Student: The target is a DNA-binding transcriptional regulator of the MarR family: MTETPTTGTNAGDLLRLEHQVCFALHNATRAFGALYRDALKDLGLTYPQYLAMLALWEHDELSVKRLGELLRLDSGTLSPLLKRLETAGLVIRERSPLDERSVLISTTAAGAALREQATRVPAEVAARTGFDLDEMRQLRGLLARLTDRLDTANGAGAAQEC

The starting design is a 92-residue minibinder: SLEEELEELEELFEEAAENIDEDFEEDYDELYDEYPGLFIQIELVFDIIEDYKPGSLKSLVEFLKEDMDEEEIIEYLKRMKRIVRKIIRRNR

Here is the predicted structure of the unmutated complex.
């Protein structure tokens, strides 16, 4: 199966399961989930916790709102994540002295120290996929563009206008 | 009400924590198939089940109130309830 589907060439090709991008993404997500559960085991992190820690290691301190934006997570998913990380001693939640309605998240000393152990995870994951750096960059770029376009389409058609 | 949803969910999590075994990869696969957009919430549900203690969900709800209004919390608990019920049925 070396052919890539093309829109509008053959209606039958558009409906073949192997040509469905959404199904491919579903399968890849499941496979990444299994891979990350294994790769993160020694760090004591679940995959969602790892994503949150990545953002905090990059930005040092973030409001809960900004962290949700970066991770594309709603409050219902993000707040339980942060509770788990706080209980594990990896993050601190504090009300902002500048805006009492804003909650700030930063790492503890233990959470900051975990970053060094985590540096092996991207390399381990890359090795197990077999993709080189350029392939991963191209894939990530395509997925980011796809996500942005779908978020726009869903917002314009589904959730717009209260 | 929030109190009703919390009580029902506590009972479900206690049942799940008593009955889930370490071999739950099949549960992940089935849940991912049924709820393809919720894989992160599914991971969180299993994380909570693995170290569940009485009172954990009450503590979680109090924490959520800092970021969410009551209606958002109720909707969140209802989603968790659907996921946990699926896990329980599979492990009976």
């Amino acid at each position: 199966m070396t052919e890539t589907p093309t829109t509008g060439t053959n209606a039958g090709d558009l409906l073949r399961l192997e040509h469905q991008v959404c199904f491919a993404l579903h399968n890849a997500t499941r496979a990444f989930g299994a891979l990350y559960r294994d790769a993160l085991k020694d760090l004591g992190l679940t995959y969602p916790q790892y994503l949150a820690m990545l953002a905090l290691w990059e930005h040092d301190e973030l409001s809960v709102k900004r962290l949700g934006e970066l991770l594309r997570l709603d409050s219902g998913t993000l707040s339980p994540l942060l509770k788990r990380l706080e209980t594990a001693g990896l993050v601190i939640r504090e009300r902002s002295p500048l805006d009492e309605r804003s909650v700030l998240i930063s790492t503890t000393a233990a959470g900051a120290a975990l970053r060094e152990q985590a540096t092996r995870v991207p390399a381990e994951v890359a090795a197990r996929t077999g993709f080189d750096l350029d392939e991963m960059r191209q894939l990530r770029g395509l997925l980011a563009r796809l996500t942005d376009r779908l978020d726009t389409a869903n917002g314009a058609g589904a959730a717009q206008e209260c | 009400s929030l109190e009703e949803e919390l009580e029902e969910l506590e009972e479900l999590f206690e049942e799940a924590a008593e009955n889930i075994d370490e071999d739950f990869e099949e549960d992940y696969d089935e849940l991912y198939d049924e709820y393809p957009g919720l894989f992160i919430q599914i991971e969180l549900v299993f994380d909570i089940i693995e170290d569940y203690k009485p009172g954990s969900l009450k503590s979680l709800v109090e924490f959520l109130k800092e970021d969410m209004d009551e209606e958002e919390i109720i909707e969140y608990l209802k989603r968790m309830k659907r996921i946990v019920r699926k896990i329980i049925r599979r492990n009976r």

How does it sit?

Tutor: Every structure and binding effect here is computed, not measured. The binder's second helix faces the target's Arg30 and Arg37. Its third lies across the target's Pro48 and Thr77 and reaches Arg84, while its fourth and fifth gather around the target's Pro80. Each design is compared with the incumbent, the best so far, and its mutations carry forward only if it takes over.

Student: Does phenylalanine in place of Pro36, with arginine in place of Glu66, enhance binding?

Tutor: No, predicted binding falls. Pro36 only grazes the target's His26, but Glu66 forms a salt bridge with the target's Arg93, which arginine might repel. The variant cannot be placed reliably, so that remains a guess.

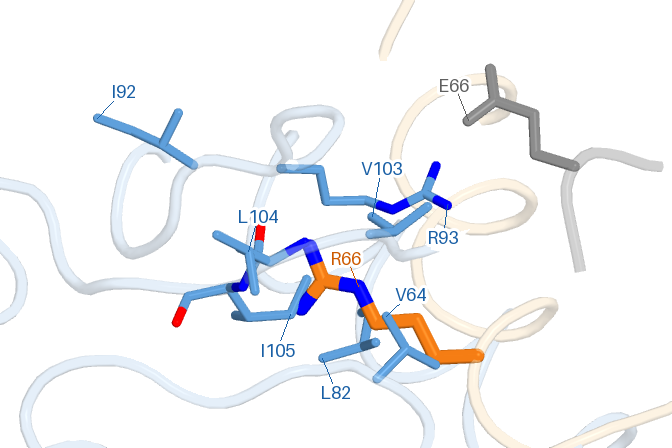
Arginine in place of Glu66, overlaid on the earlier pose near target Arg93, with the old side chain gray, the new orange and target residues blue. In every panel, a dashed line is a polar contact in that particular model; a bond that most other predictions lack is treated as absent in the text.

Student: Does methionine in place of Leu60 damage the interface?

Tutor: No, binding is expected to hold, and the incumbent stays. Leu60 rests against the target's Pro80 and Lys83. Methionine is also hydrophobic, but its pose is too uncertain to show whether it does likewise.

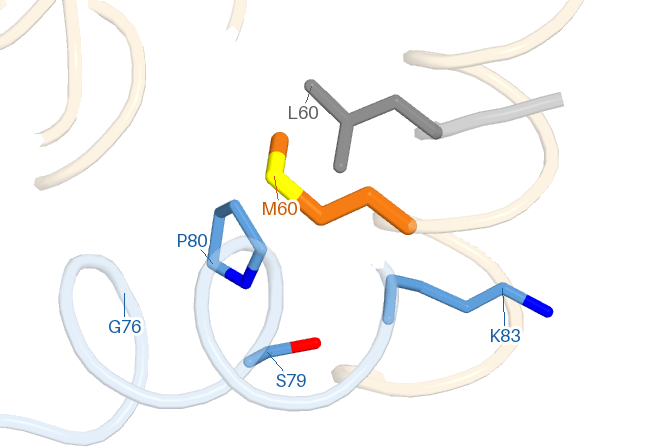
Methionine in place of Leu60, near target Pro80 and Lys83.

Student: With tryptophan in place of Phe39 and valine in place of Ile40, is the binder a weaker or stronger partner?

Tutor: Stronger, by prediction, and this becomes the incumbent. The larger ring keeps the target's Tyr47 and trades Thr29 for Pro48, while valine retains isoleucine's contacts with the target's Pro48, Leu73 and Thr77. Aromatic rings often sit well against proline, though either mutation could be responsible.

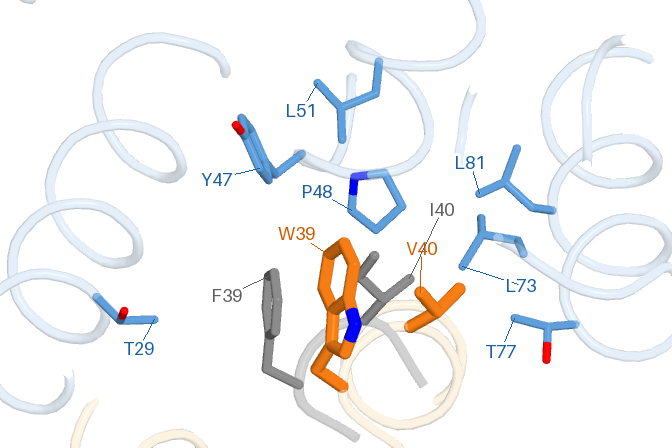
Tryptophan in place of Phe39 and valine in place of Ile40, near target Tyr47, Pro48 and Leu73.

Student: How would you describe the impact of phenylalanine in place of both Leu60 and Tyr76?

Tutor: Positive in the predictions, so both carry forward. Phe60 keeps the target's Pro80 and Lys83 and also reaches Arg84, perhaps covering more of those long side chains. Phe76 sheds a hydroxyl but leans on the target's Pro80 as before.

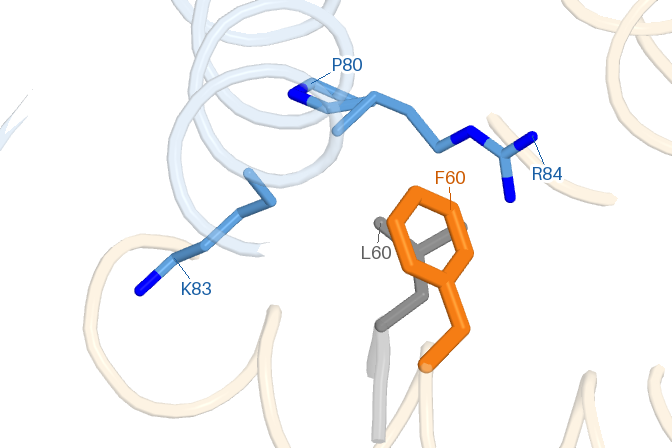
Phenylalanine in place of Leu60, near target Pro80, Lys83 and Arg84.

Student: Explain what tyrosine in place of Glu43 does to binding.

Tutor: It enhances predicted binding and joins the incumbent. Glutamate forms a salt bridge with the target's Arg37 and touches Thr46 and Pro48. Tyrosine hydrogen-bonds to that arginine instead and lies against all three, plus the target's Tyr47. Broader packing with a polar tip apparently outweighs the charge pair.

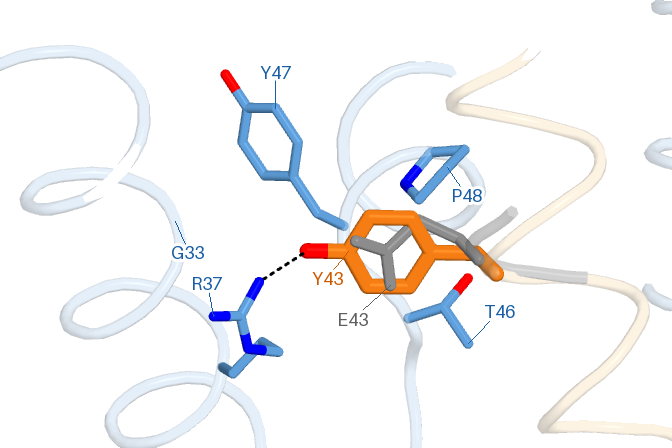
Tyrosine in place of Glu43, near target Arg37, Tyr47 and Pro48.

Student: Does glutamate in place of Phe63, with phenylalanine in place of Glu66, enhance binding?

Tutor: Yes, modelled binding improves, giving a new incumbent. Glu63 still touches the target's Lys83 and now forms a salt bridge with it, despite the target's nearby Glu86. Position 66 gives up bridges to the target's Lys83 and Arg93 to lie on the strand residues Arg93, Arg95 and Val103, with a backbone hydrogen bond to Arg95. Charge and ring seem better placed this way round.

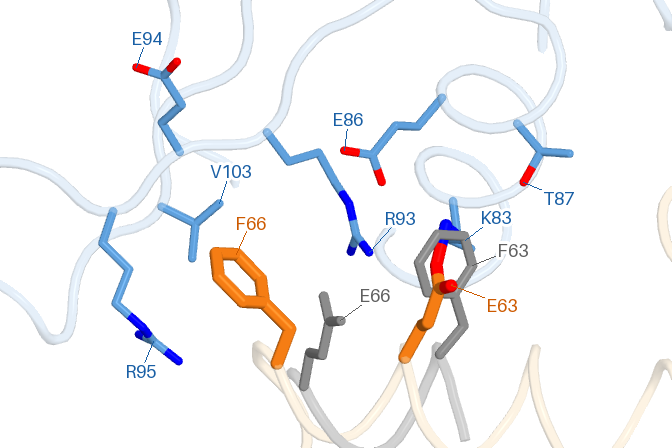
Glutamate in place of Phe63 and phenylalanine in place of Glu66, near target Lys83, Arg93, Arg95 and Val103.

Student: Can you tell me whether tryptophan in place of Tyr43, with phenylalanine in place of Leu44, damages the interface?

Tutor: Yes, predicted binding suffers badly. Tryptophan keeps tyrosine's packing partners but loses the hydrogen bond to the target's Arg37. Phe44 touches the target's Pro80 as well as Arg84, while the binder's Asp47 loses its hydrogen bond to the target's Gln49. The added bulk may disturb these polar contacts.

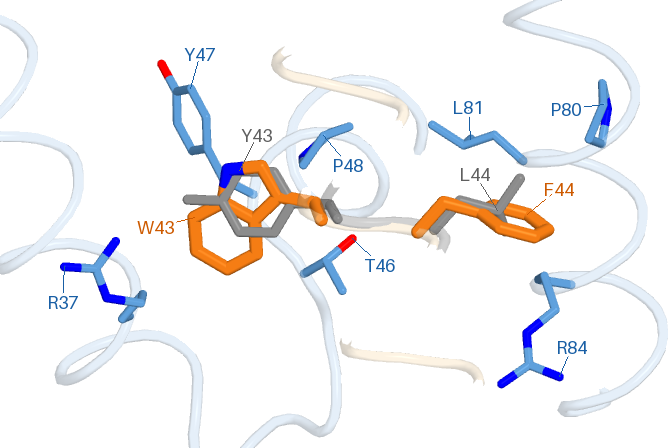
Tryptophan in place of Tyr43 and phenylalanine in place of Leu44, near target Arg37, Pro80 and Arg84.

Student: Is the design with aspartate in place of Glu63 and lysine in place of Arg82 a weaker or stronger partner?

Tutor: Neither, as modelled, so the incumbent stands. The shorter acid keeps the bridge to the target's Lys83 and avoids Glu86, without evident benefit. Neither residue at binder position 82 makes lasting contact with the target.

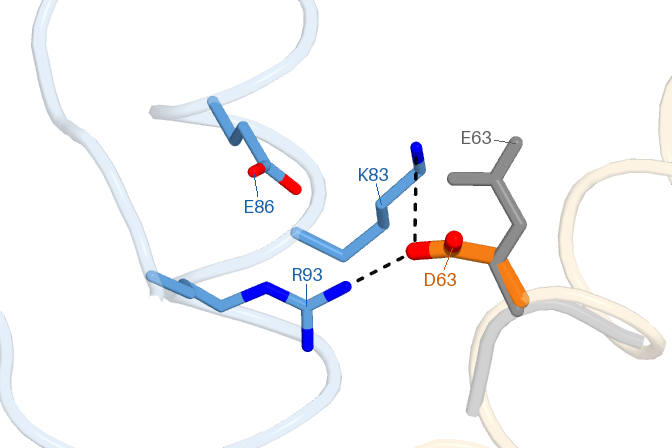
Aspartate in place of Glu63, near target Lys83 and Glu86.

Student: What is the impact of glutamate in place of Tyr43 and leucine in place of Phe60?

Tutor: Strongly negative, by prediction. Glu43 regains its bridge to the target's Arg37 but no longer packs against it or Tyr47, and Leu60 keeps the target's Lys83 while losing Pro80 and Arg84. This suggests the rings' coverage matters, without separating their shares.

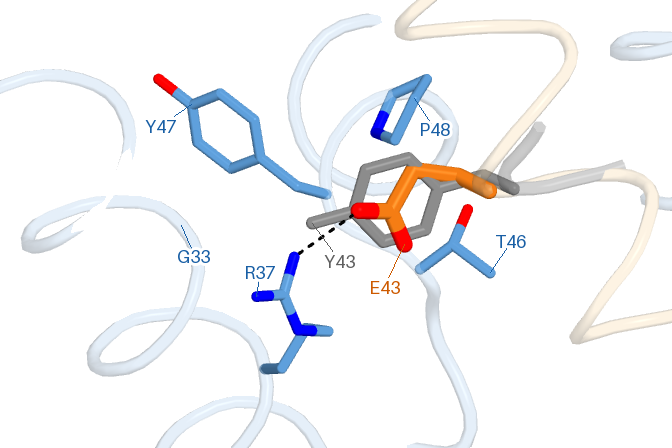
Glutamate in place of Tyr43, near target Arg37 and Tyr47.

Student: Explain what serine in place of Tyr28 and valine in place of Tyr32 do.

Tutor: They impair computed binding. Tyr28 rests on the target's Arg37 and Tyr32 on the target's Thr29. Neither replacement holds a contact, presumably because both are too short.

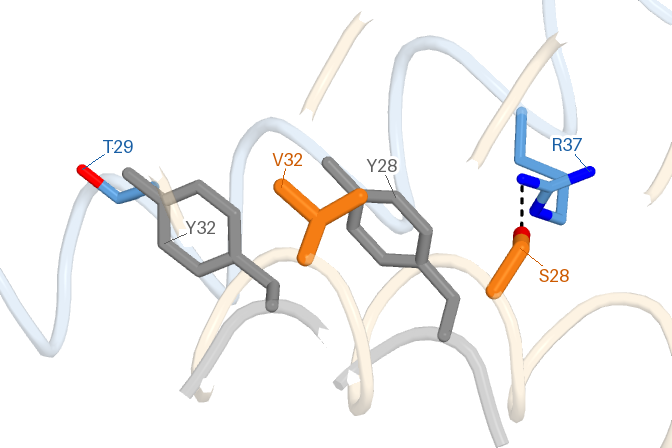
Serine in place of Tyr28 and valine in place of Tyr32, near target Thr29 and Arg37.

Student: Does proline in place of Asp29, with lysine in place of Phe76, enhance binding?

Tutor: No, predicted binding drops sharply, and the binder shifts. Proline forfeits salt bridges to the target's Arg30 and Arg37 and may strain its own helix. Lys76 leaves the target's Pro80 to hydrogen-bond with Thr77 and the backbone of Gly76 on the target, which apparently cannot compensate.

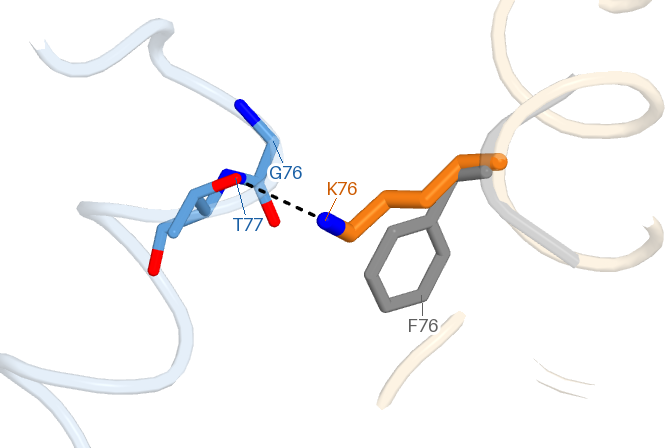
Lysine in place of Phe76, near target Gly76 and Thr77, with the old binder overlaid on the new pose.

Student: Does arginine in place of Asp47 damage the interface?

Tutor: Yes, binding is expected to suffer greatly. Aspartate hydrogen-bonds to the target's Gln49 and forms a salt bridge with Arg84. Arginine loses both and sets its positive charge beside the target's Arg84. That probably outweighs a new hydrogen bond to the backbone of the target's Gly44.

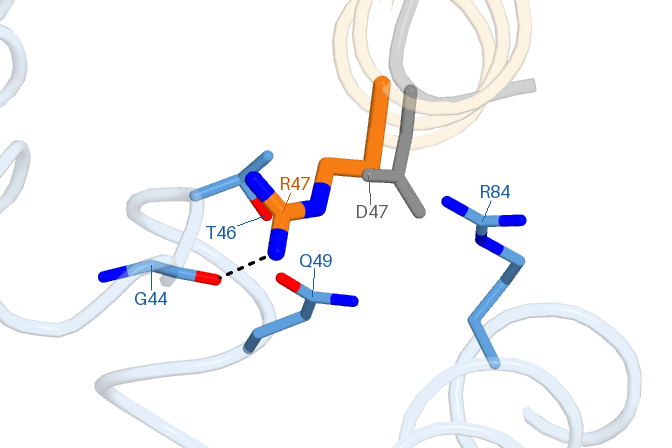
Arginine in place of Asp47, near target Gly44, Gln49 and Arg84.

Student: Does leucine in place of Ile49 make a weaker or stronger partner?

Tutor: Apparently neither in the predictions, so isoleucine stays. The two are chemically alike, and neither steadily engages the target.

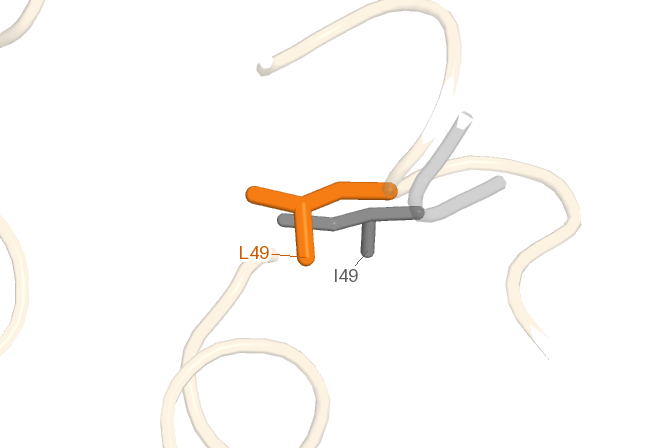
Leucine in place of Ile49, with no target residue close enough to draw.

Student: How would you describe the impact of glutamate in place of Asp29 and valine in place of Leu44?

Tutor: Negative, as computed. Glu29 keeps the bridge to the target's Arg30 but loses the packing there and the bridge to Arg37. Val44 touches the target's Leu81 instead of Arg84. The acid's length may matter as well as its charge, though valine could equally be the cause.

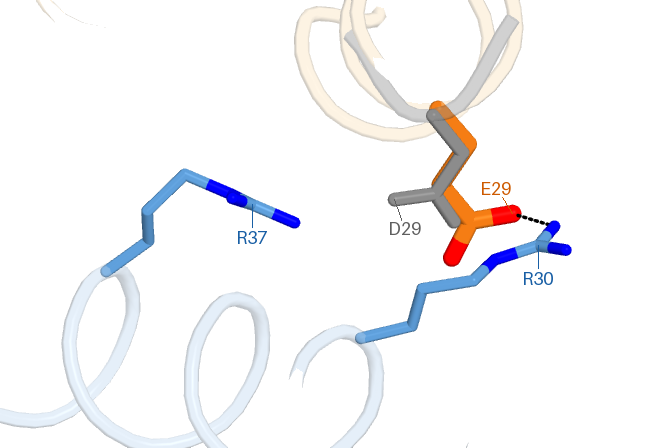
Glutamate in place of Asp29, near target Arg30 and Arg37.

Student: Explain what glutamate in place of Tyr43 does together with lysine in place of Phe66.

Tutor: The pair severely impairs predicted binding. Glu43 again covers less of the target than tyrosine. Lys66 keeps the backbone hydrogen bond to the target's Arg95 but loses the ring's packing on Arg93, Arg95 and Val103, and its charge probably suits those arginines poorly.

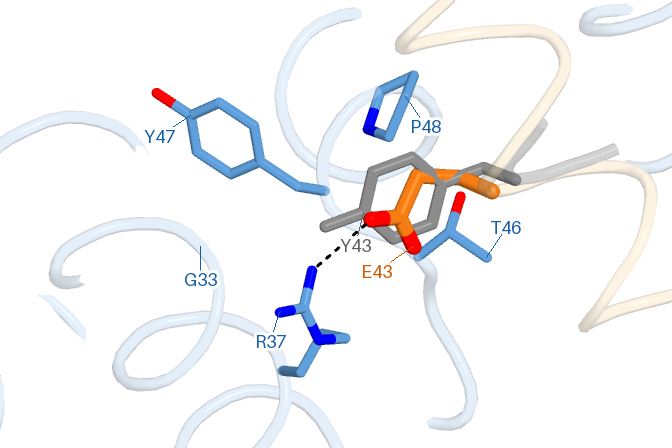
Glutamate in place of Tyr43, near target Arg37, Thr46 and Pro48.

Student: Does isoleucine in place of Leu38, with methionine in place of Phe60, enhance binding?

Tutor: No, modelled binding is much weaker. Position 38 has no stable target contact either way, whereas methionine merely brushes the target's Arg84 and gives up Pro80 and Lys83. Losing the ring is the likelier cause, though isoleucine could act indirectly.

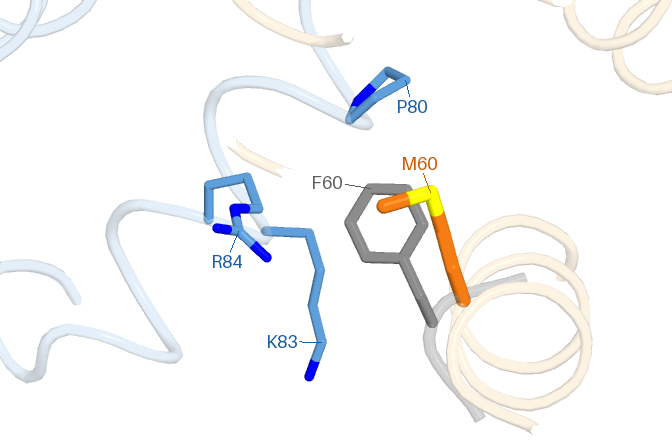
Methionine in place of Phe60, near target Pro80, Lys83 and Arg84.

Student: Which design is best overall?

Tutor: The incumbent carrying Trp39, Val40, Tyr43, Phe60, Glu63, Phe66 and Phe76: SLEEELEELEELFEEAAENIDEDFEEDYDELYDEYPGLWVQIYLVFDIIEDYKPGSLKSFVEELKFDMDEEEIIEFLKRMKRIVRKIIRRNR

It is predicted to bind far better than the start, and its interface is modelled with confidence.

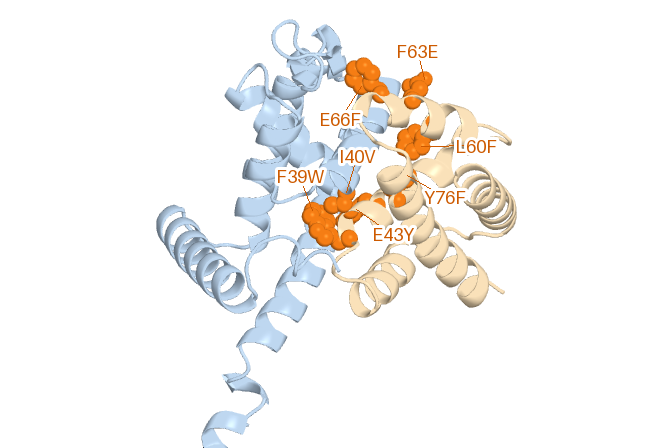
The whole final complex, with the target pale blue, the binder pale orange and side chains that differ from the start as orange spheres.

Student: What does this target want from a binder?

Tutor: The predictions favor aromatic rings against its prolines and long basic side chains, with acids placed to meet the charges. The clearest evidence, from single mutations, supports the binder's Tyr43 beside the target's Arg37 and the binder's Asp47 beside the target's Gln49 and Arg84.

Paired mutations suggest the rest of the binder's needs: tryptophan at 39 with valine at 40, phenylalanine at 60, 66 and 76, tyrosine at 28 and 32, aspartate at 29, leucine at 44, and either acid at 63. The predictions disfavor positive charges facing the target's arginines, loss of the rings at 43, 60 and 66, added bulk at 43 and 44 together, and possibly proline within the second helix.